# Side-chain choices in a minibinder for a DUF503 protein

The target is a DUF503 domain-containing protein from an Acidobacteriota bacterium. Its site is a face of beta strands, bordered by loops and a helix.

Target sequence: MIVAVALFEIHIPYAQSLKDKRMVVRSLRDRLRSRFDVAANEVALQDFHQRARLAVSFIVDGGASADGMLEKLRSFVESNTDATVVGWMSEKLDFDENAGL

The binder is a helical miniprotein of 78 residues.

Starting sequence: SKEEKKKFAELLKELLEKIDDEEDTKEAVKEAEKKYKEYMKDDEKMKKVIKKAKKEPNKDRRLLYLAAVLALAQKAAE

Computed backbone of the complex, before any changes:
Amino acid sequence: MIVAVALFEIHIPYAQSLKDKRMVVRSLRDRLRSRFDVAANEVALQDFHQRARLAVSFIVDGGASADGMLEKLRSFVESNTDATVVGWMSEKLDFDENAGL
Amino acid sequence: SKEEKKKFAELLKELLEKIDDEEDTKEAVKEAEKKYKEYMKDDEKMKKVIKKAKKEPNKDRRLLYLAAVLALAQKAAE
């Protein structure tokens, strides 16, 4: 079992208010959730109207599947918003299910 | 119980949303551990991730580990 997480930041230069930011962030979050069956949540930066951070997390059976999904998620975010991705980091946590537990 | 697992997942989600400018992801990790002990005390996978978060010097990576605990908590609540 692999727990995979990504933390990324977007810059929304055209946002003029927190309302504008929330529309962009909620749209992206909901599309991530529906298209990829992942958890997606805004984290930190709540008071900034031109910046947002999102965390995406999911569980898969193997490292190759985790890497493939992370690549798809990054490509989707980069292609499906007018916002600019300004930072991306990810982590895979491997829990050995084959250890005879 | 399943109700306790759901409550823990909701508390973690709220905790992640309340972290402001990363200034105390260490405090968020402490709070996550406290809630884990109250609601989830026999989950070895969550315990390992919380330990990683406590040892992590980088604040952004502490957030990644907290997001991983949330993923595990949501799965446990299913």

Every structure and binding outcome here is computed, not measured. Replacements are always in the binder, and each is made on the best design so far, initially the starting sequence.

## 1. Lys75Glu

Is the Lys75Glu design predicted to be the better binder?

Result: No, it is predicted comparable and is not kept. On binder helix 4, lysine and glutamate both rest against target Ile59. That hydrophobic neighbour offers no charge pairing, which may explain why reversing the charge matters little.

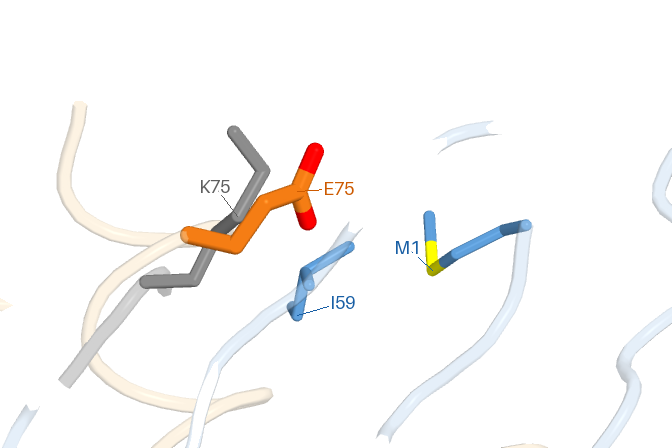
Lys75Glu near target Met1 and Ile59, with the old side chain gray, the new one orange and target residues blue. Each close-up shows one of several predicted models, with close polar atoms joined by dashes; only those that persist from model to model count as bonds in the text.

## 2. Lys75Trp

Is Lys75Trp an improvement over the best design so far?

Result: No, it is modelled as on par and is dropped. The larger ring keeps the contact with target Ile59 and also reaches Met1, but the extra contact brings no evident advantage.

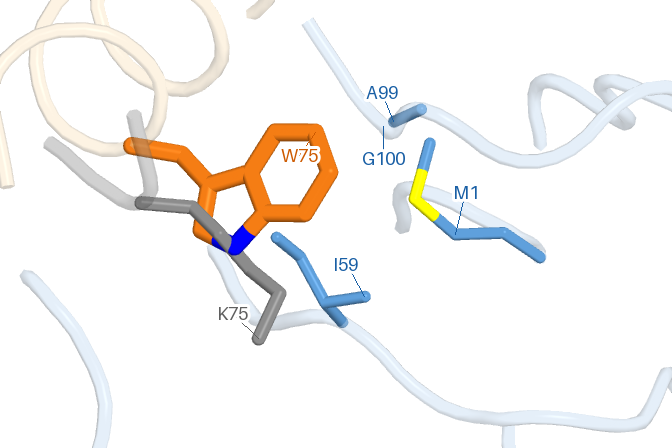
Lys75Trp with target Met1, Ile59, Ala99 and Gly100.

## 3. Gln74Lys

Which is expected to bind more strongly, Gln74Lys or the best design so far?

Result: Neither; they look equivalent, so glutamine stays. This helix 4 residue only grazes target Ala39. Lysine lies more firmly against it but forms no salt bridge.

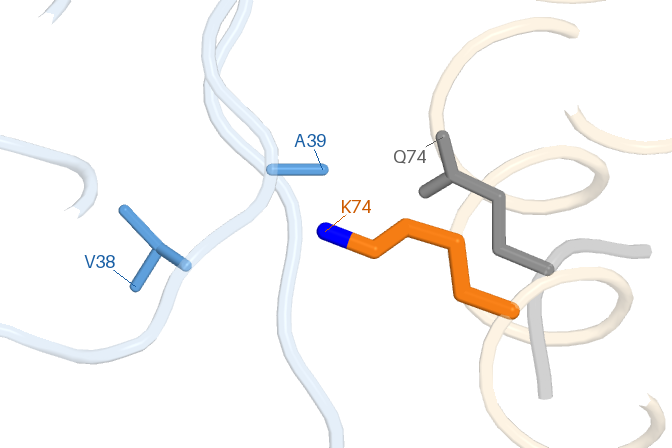
Gln74Lys with target Val38 and Ala39.

## 4. Lys13Ser

Is Lys13Ser likely to strengthen binding?

Result: Yes, stronger binding is predicted, and this becomes the best design so far. On binder helix 1, Lys13 places a positive charge near target Arg33. Serine removes it and hydrogen-bonds to target Asn41, while binder Glu17 gains salt bridges to target Arg29 and Arg33. Relieving the repulsion plausibly lets this helix settle against the arginines.

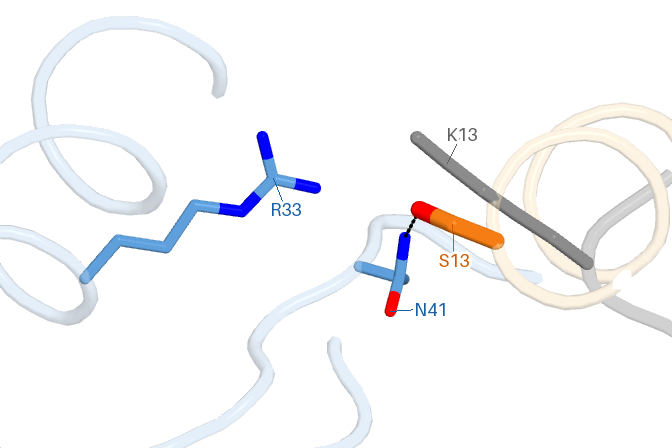
Lys13Ser with target Arg33 and Asn41.

## 5. Lys48Arg + Leu72Gln

How does Lys48Arg + Leu72Gln affect binding?

Result: Unfavourably: predicted binding suffers, and neither replacement is kept. Position 48 on helix 3 still touches target Phe95, and position 72 on helix 4 still touches target Val3. A polar glutamine may suit valine less well than leucine does, but the paired change leaves the cause open.

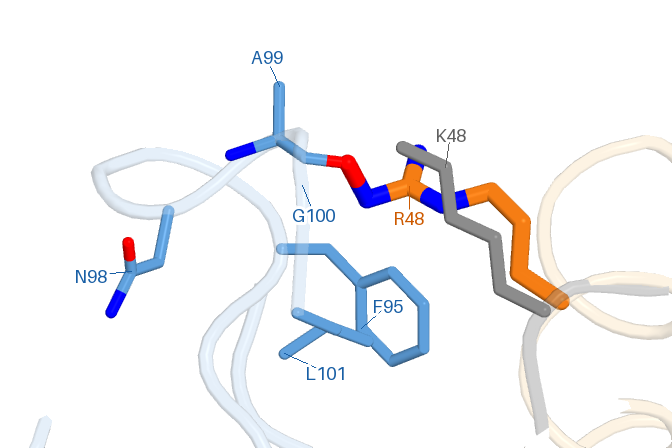
Lys48Arg with target Phe95 and nearby Asn98 to Leu101.

## 6. Lys75Phe

Is the Lys75Phe design predicted to be the better binder?

Result: No, it is predicted comparable, and lysine remains. Like tryptophan, phenylalanine adds target Met1 to the existing Ile59 contact. Positive, negative and aromatic side chains all fare alike here, suggesting a tolerant position.

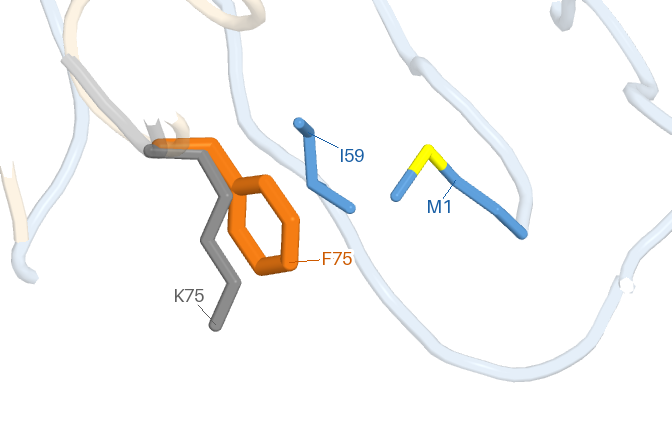
Lys75Phe with target Met1 and Ile59.

## 7. Leu64Ser

Does Leu64Ser improve on the best design so far?

Result: No, it is computed to be on par and is set aside. From helix 4, leucine covers target Val5, Ala6, Leu7 and Met89, whereas serine touches Val5 and Glu91. Binder Ala67 regains a contact with Val5, but the contacts do not really explain why losing so much hydrophobic packing is tolerated.

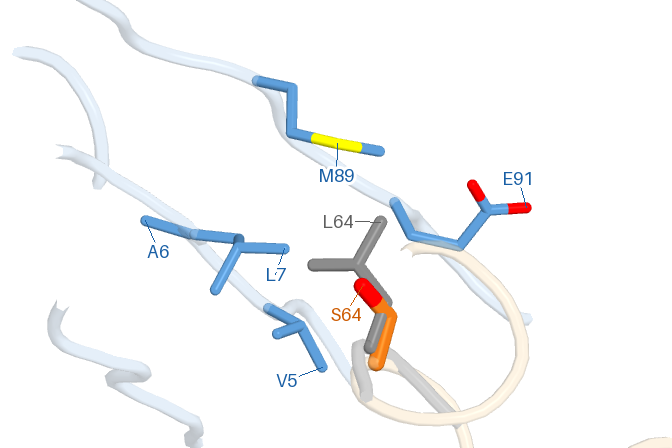
Leu64Ser with target Val5, Ala6, Leu7, Met89 and Glu91.

## 8. Glu17Leu + Ala68His

Which is expected to bind more strongly, Glu17Leu + Ala68His or the best design so far?

Result: The best design so far is predicted stronger, so both replacements are dropped. Glu17, on helix 1, pairs with target Arg29 and Arg33 and hydrogen-bonds to Asn41. Leucine gives these up and lies against target Glu42 and Gln46, while binder Ser13 also loses its bonds to Asn41.

On helix 4, Ala68 hardly reaches the target. Histidine fits against target Val3, Val5, Glu91 and Leu93 and bonds to the Glu91 backbone. The lost polar network may outweigh these additions, though neither replacement is tested alone.

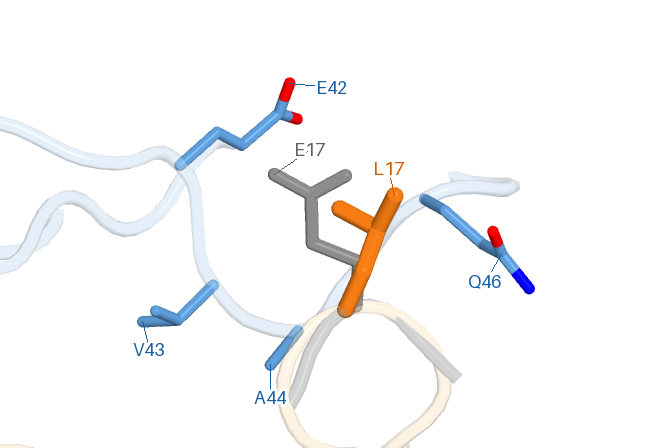
Glu17Leu, with the old binder laid onto the new pose, beside target Glu42, Val43, Ala44 and Gln46.

## 9. Lys48Met

Is Lys48Met likely to strengthen binding?

Result: No, it is predicted neutral and is not kept. Both side chains lean on target Phe95. Lysine's hydrocarbon stem may already supply much of what methionine offers that ring.

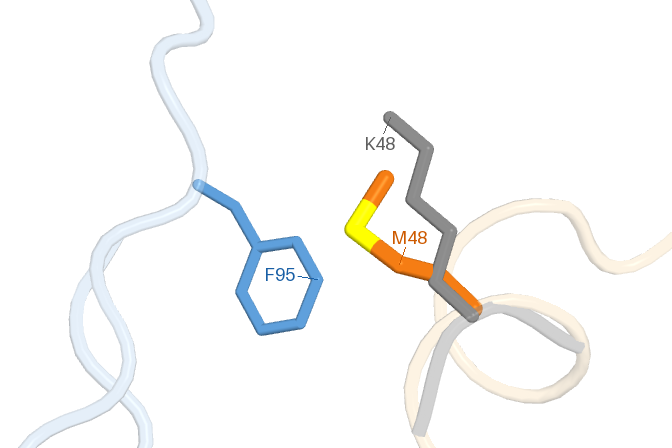
Lys48Met with target Phe95.

## 10. Glu17Tyr

What effect does Glu17Tyr have on binding?

Result: An unfavourable one: modelled binding weakens, and glutamate stays. Tyrosine retains only a backbone hydrogen bond to target Gln46, losing the salt bridges to Arg29 and Arg33 and the bond to Asn41. This single replacement shows that position 17 matters, probably because the arginines favour a negative partner.

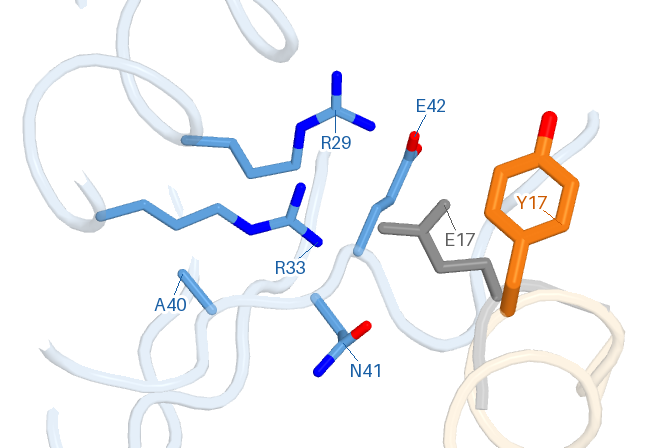
Glu17Tyr with target Arg29, Arg33, Ala40, Asn41 and Glu42.

## 11. Leu63Ile

Is the Leu63Ile design predicted to be the better binder?

Result: Yes, it is predicted better and becomes the best design so far, retaining Ser13. On helix 4, both isomers contact target Leu7 and Val43. Elsewhere, binder Tyr65 gains contact with target Glu91, and Ser13 loses its backbone bond to Asn41. Isoleucine branches closer to the backbone and may fit more snugly, but the contacts give no clear explanation.

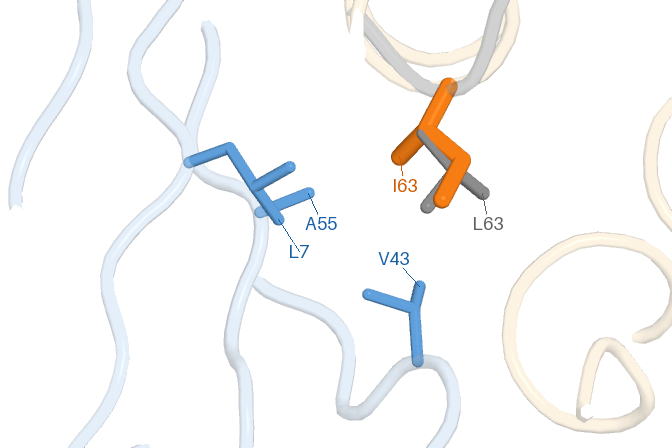
Leu63Ile with target Leu7, Val43 and Ala55.

## 12. Leu16Ile + Gln74Arg

Is Leu16Ile + Gln74Arg an improvement over the best design so far?

Result: Yes, it is a predicted improvement, and both replacements are carried forward with Ser13 and Ile63. On helix 1, isoleucine keeps leucine's contacts with target Asn41 and Val43. Where Gln74 only skims target Ala39, arginine lies along Val38 and Ala39 and forms a salt bridge with Asp37.

Lysine made no such bridge in design 3, so arginine's reach and broad charged tip may help. The credit cannot be divided between the two replacements, however.

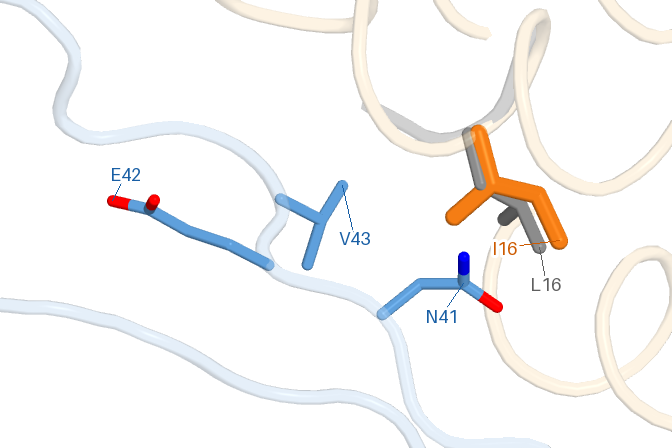
Leu16Ile with target Asn41, Glu42 and Val43.

## 13. Ile16Tyr + Arg74Pro

Which is expected to bind more strongly, Ile16Tyr + Arg74Pro or the best design so far?

Result: The best design so far, by a wide predicted margin; the pair is discarded. Tyrosine still touches target Asn41 and Val43 and adds Ala55, but neighbouring binder Glu17 loses its bridge to target Arg29. Proline makes no lasting target contact, forfeiting the Asp37 bridge, and it also tends to disrupt helices. Crowding at 16, the losses at 74, or both could be responsible.

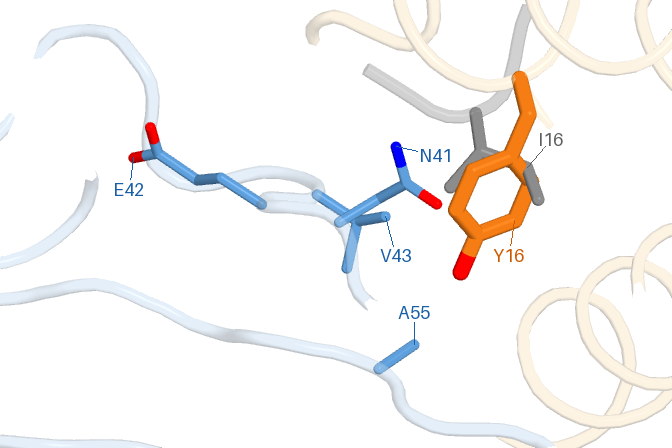
Ile16Tyr with target Asn41, Glu42, Val43 and Ala55.

## 14. Ile19Val

Is Ile19Val likely to strengthen binding?

Result: No, it is predicted neutral, so isoleucine remains. In the loop after helix 1, either residue touches target Val43 and hydrogen-bonds through its backbone to target Ala44 and Gln46. Those bonds need no particular side chain, which may be why trimming one carbon matters little.

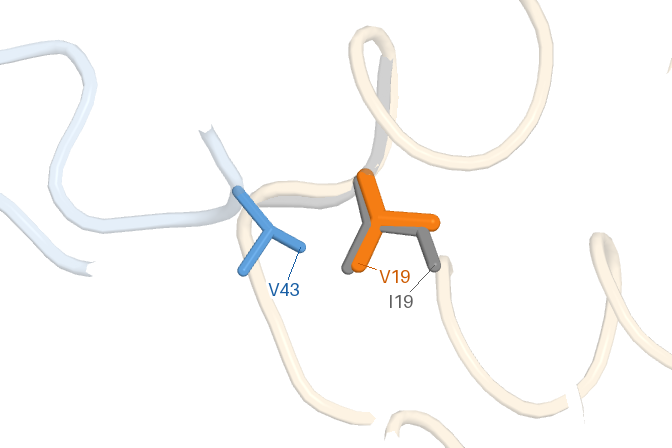
Ile19Val with target Val43.

## 15. Ser13Trp + Glu17Leu

How does Ser13Trp + Glu17Leu affect binding?

Result: Very unfavourably: predicted binding falls sharply, and neither replacement is kept. Tryptophan spreads over target Arg33, Ala39, Ala40 and Asn41 but gives up serine's hydrogen bond. Leucine loses the bonds to Arg29, Arg33 and Asn41, leaving a backbone bond to target Gln46. Binder Ile19 and Asp20 lose their own bonds to Gln46. Greasy bulk appears a poor substitute for this polar network, although each replacement's share is unknown.

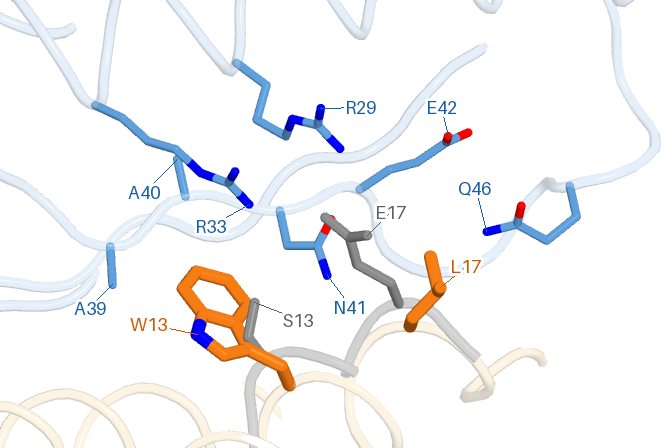
Ser13Trp + Glu17Leu with target residues including Arg29, Arg33, Asn41 and Gln46.

## 16. Lys52His

Is the Lys52His design predicted to be the better binder?

Result: No, it is predicted comparable and is dropped. Lys52, on helix 3, has no stable partner on the target. Histidine reaches the target's last residue, Leu101, while binder Val49 loses contact with target Leu93 and binder Asp60 with target Met89. These small changes may cancel.

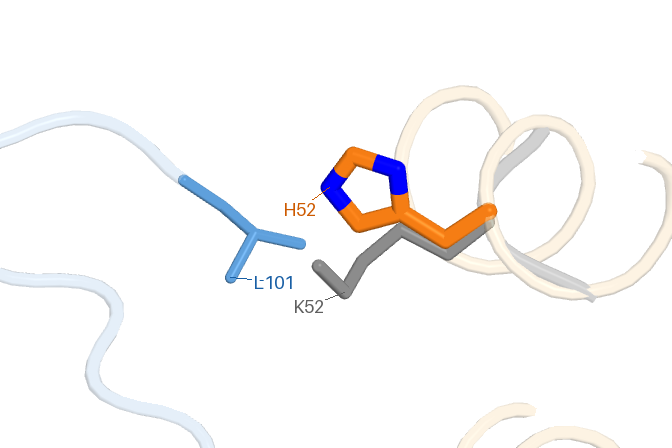
Lys52His with target Leu101.

## 17. Arg61Leu

Does Arg61Leu improve on the best design so far?

Result: No, it is modelled as on par, and arginine stays. On helix 4, arginine touches target Met89 and forms a salt bridge with Glu91. Leucine rests against both without the bridge, suggesting that this charge pair is dispensable when packing remains.

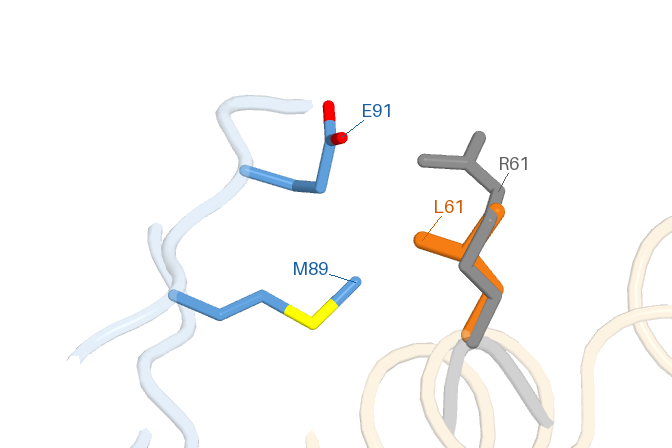
Arg61Leu with target Met89 and Glu91.

## What this target wants from a binder

The overall best is design 12, carrying Lys13Ser + Leu16Ile + Leu63Ile + Gln74Arg. It is predicted to bind far better than the starting design, and its interface is modelled with confidence.

Final sequence: SKEEKKKFAELLSELIEKIDDEEDTKEAVKEAEKKYKEYMKDDEKMKKVIKKAKKEPNKDRRILYLAAVLALARKAAE

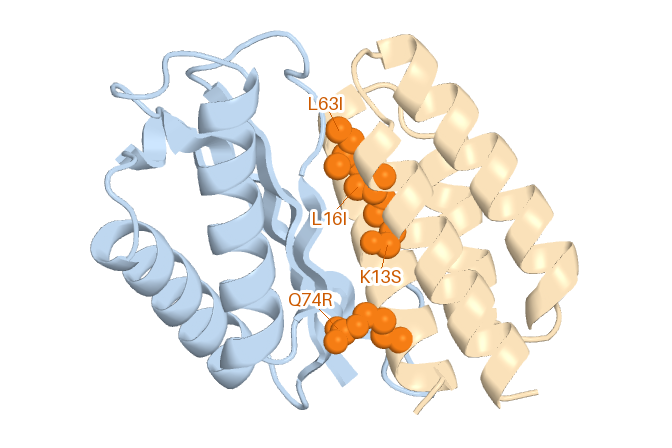
The final complex, with the target pale blue, the binder pale orange and side chains that differ from the start shown as orange spheres.

The predictions favour a polar grip on target Arg29, Arg33 and Asn41, with a small, uncharged hydrogen-bonding residue at binder position 13 and glutamate at 17. Next to it, the binder's loop backbone at 19 and 20 bonds to the target loop from Ala44 to Gln46.

They also favour medium-sized aliphatic side chains around target Val43: isoleucine at binder position 63, and isoleucine or valine at 19. Isoleucine at 16 and arginine at 74, facing target Asp37, are supported as a pair.

The rest of helix 4 covers the strands, with binder Leu64 over target Val5 and Leu7, Leu72 on target Val3, and Asp60 paired with target Arg53. Even so, position 64 tolerates serine, and positions 48, 52, 61 and 75 accept the single replacements tried without a predicted gain.

The predictions argue against lysine at 13 and against trading Glu17 for a hydrophobic or aromatic residue. They also disfavour Ser13Trp + Glu17Leu, Ile16Tyr + Arg74Pro and Lys48Arg + Leu72Gln as combinations. On this target, matching charge and shape appears to count for more than adding bulk.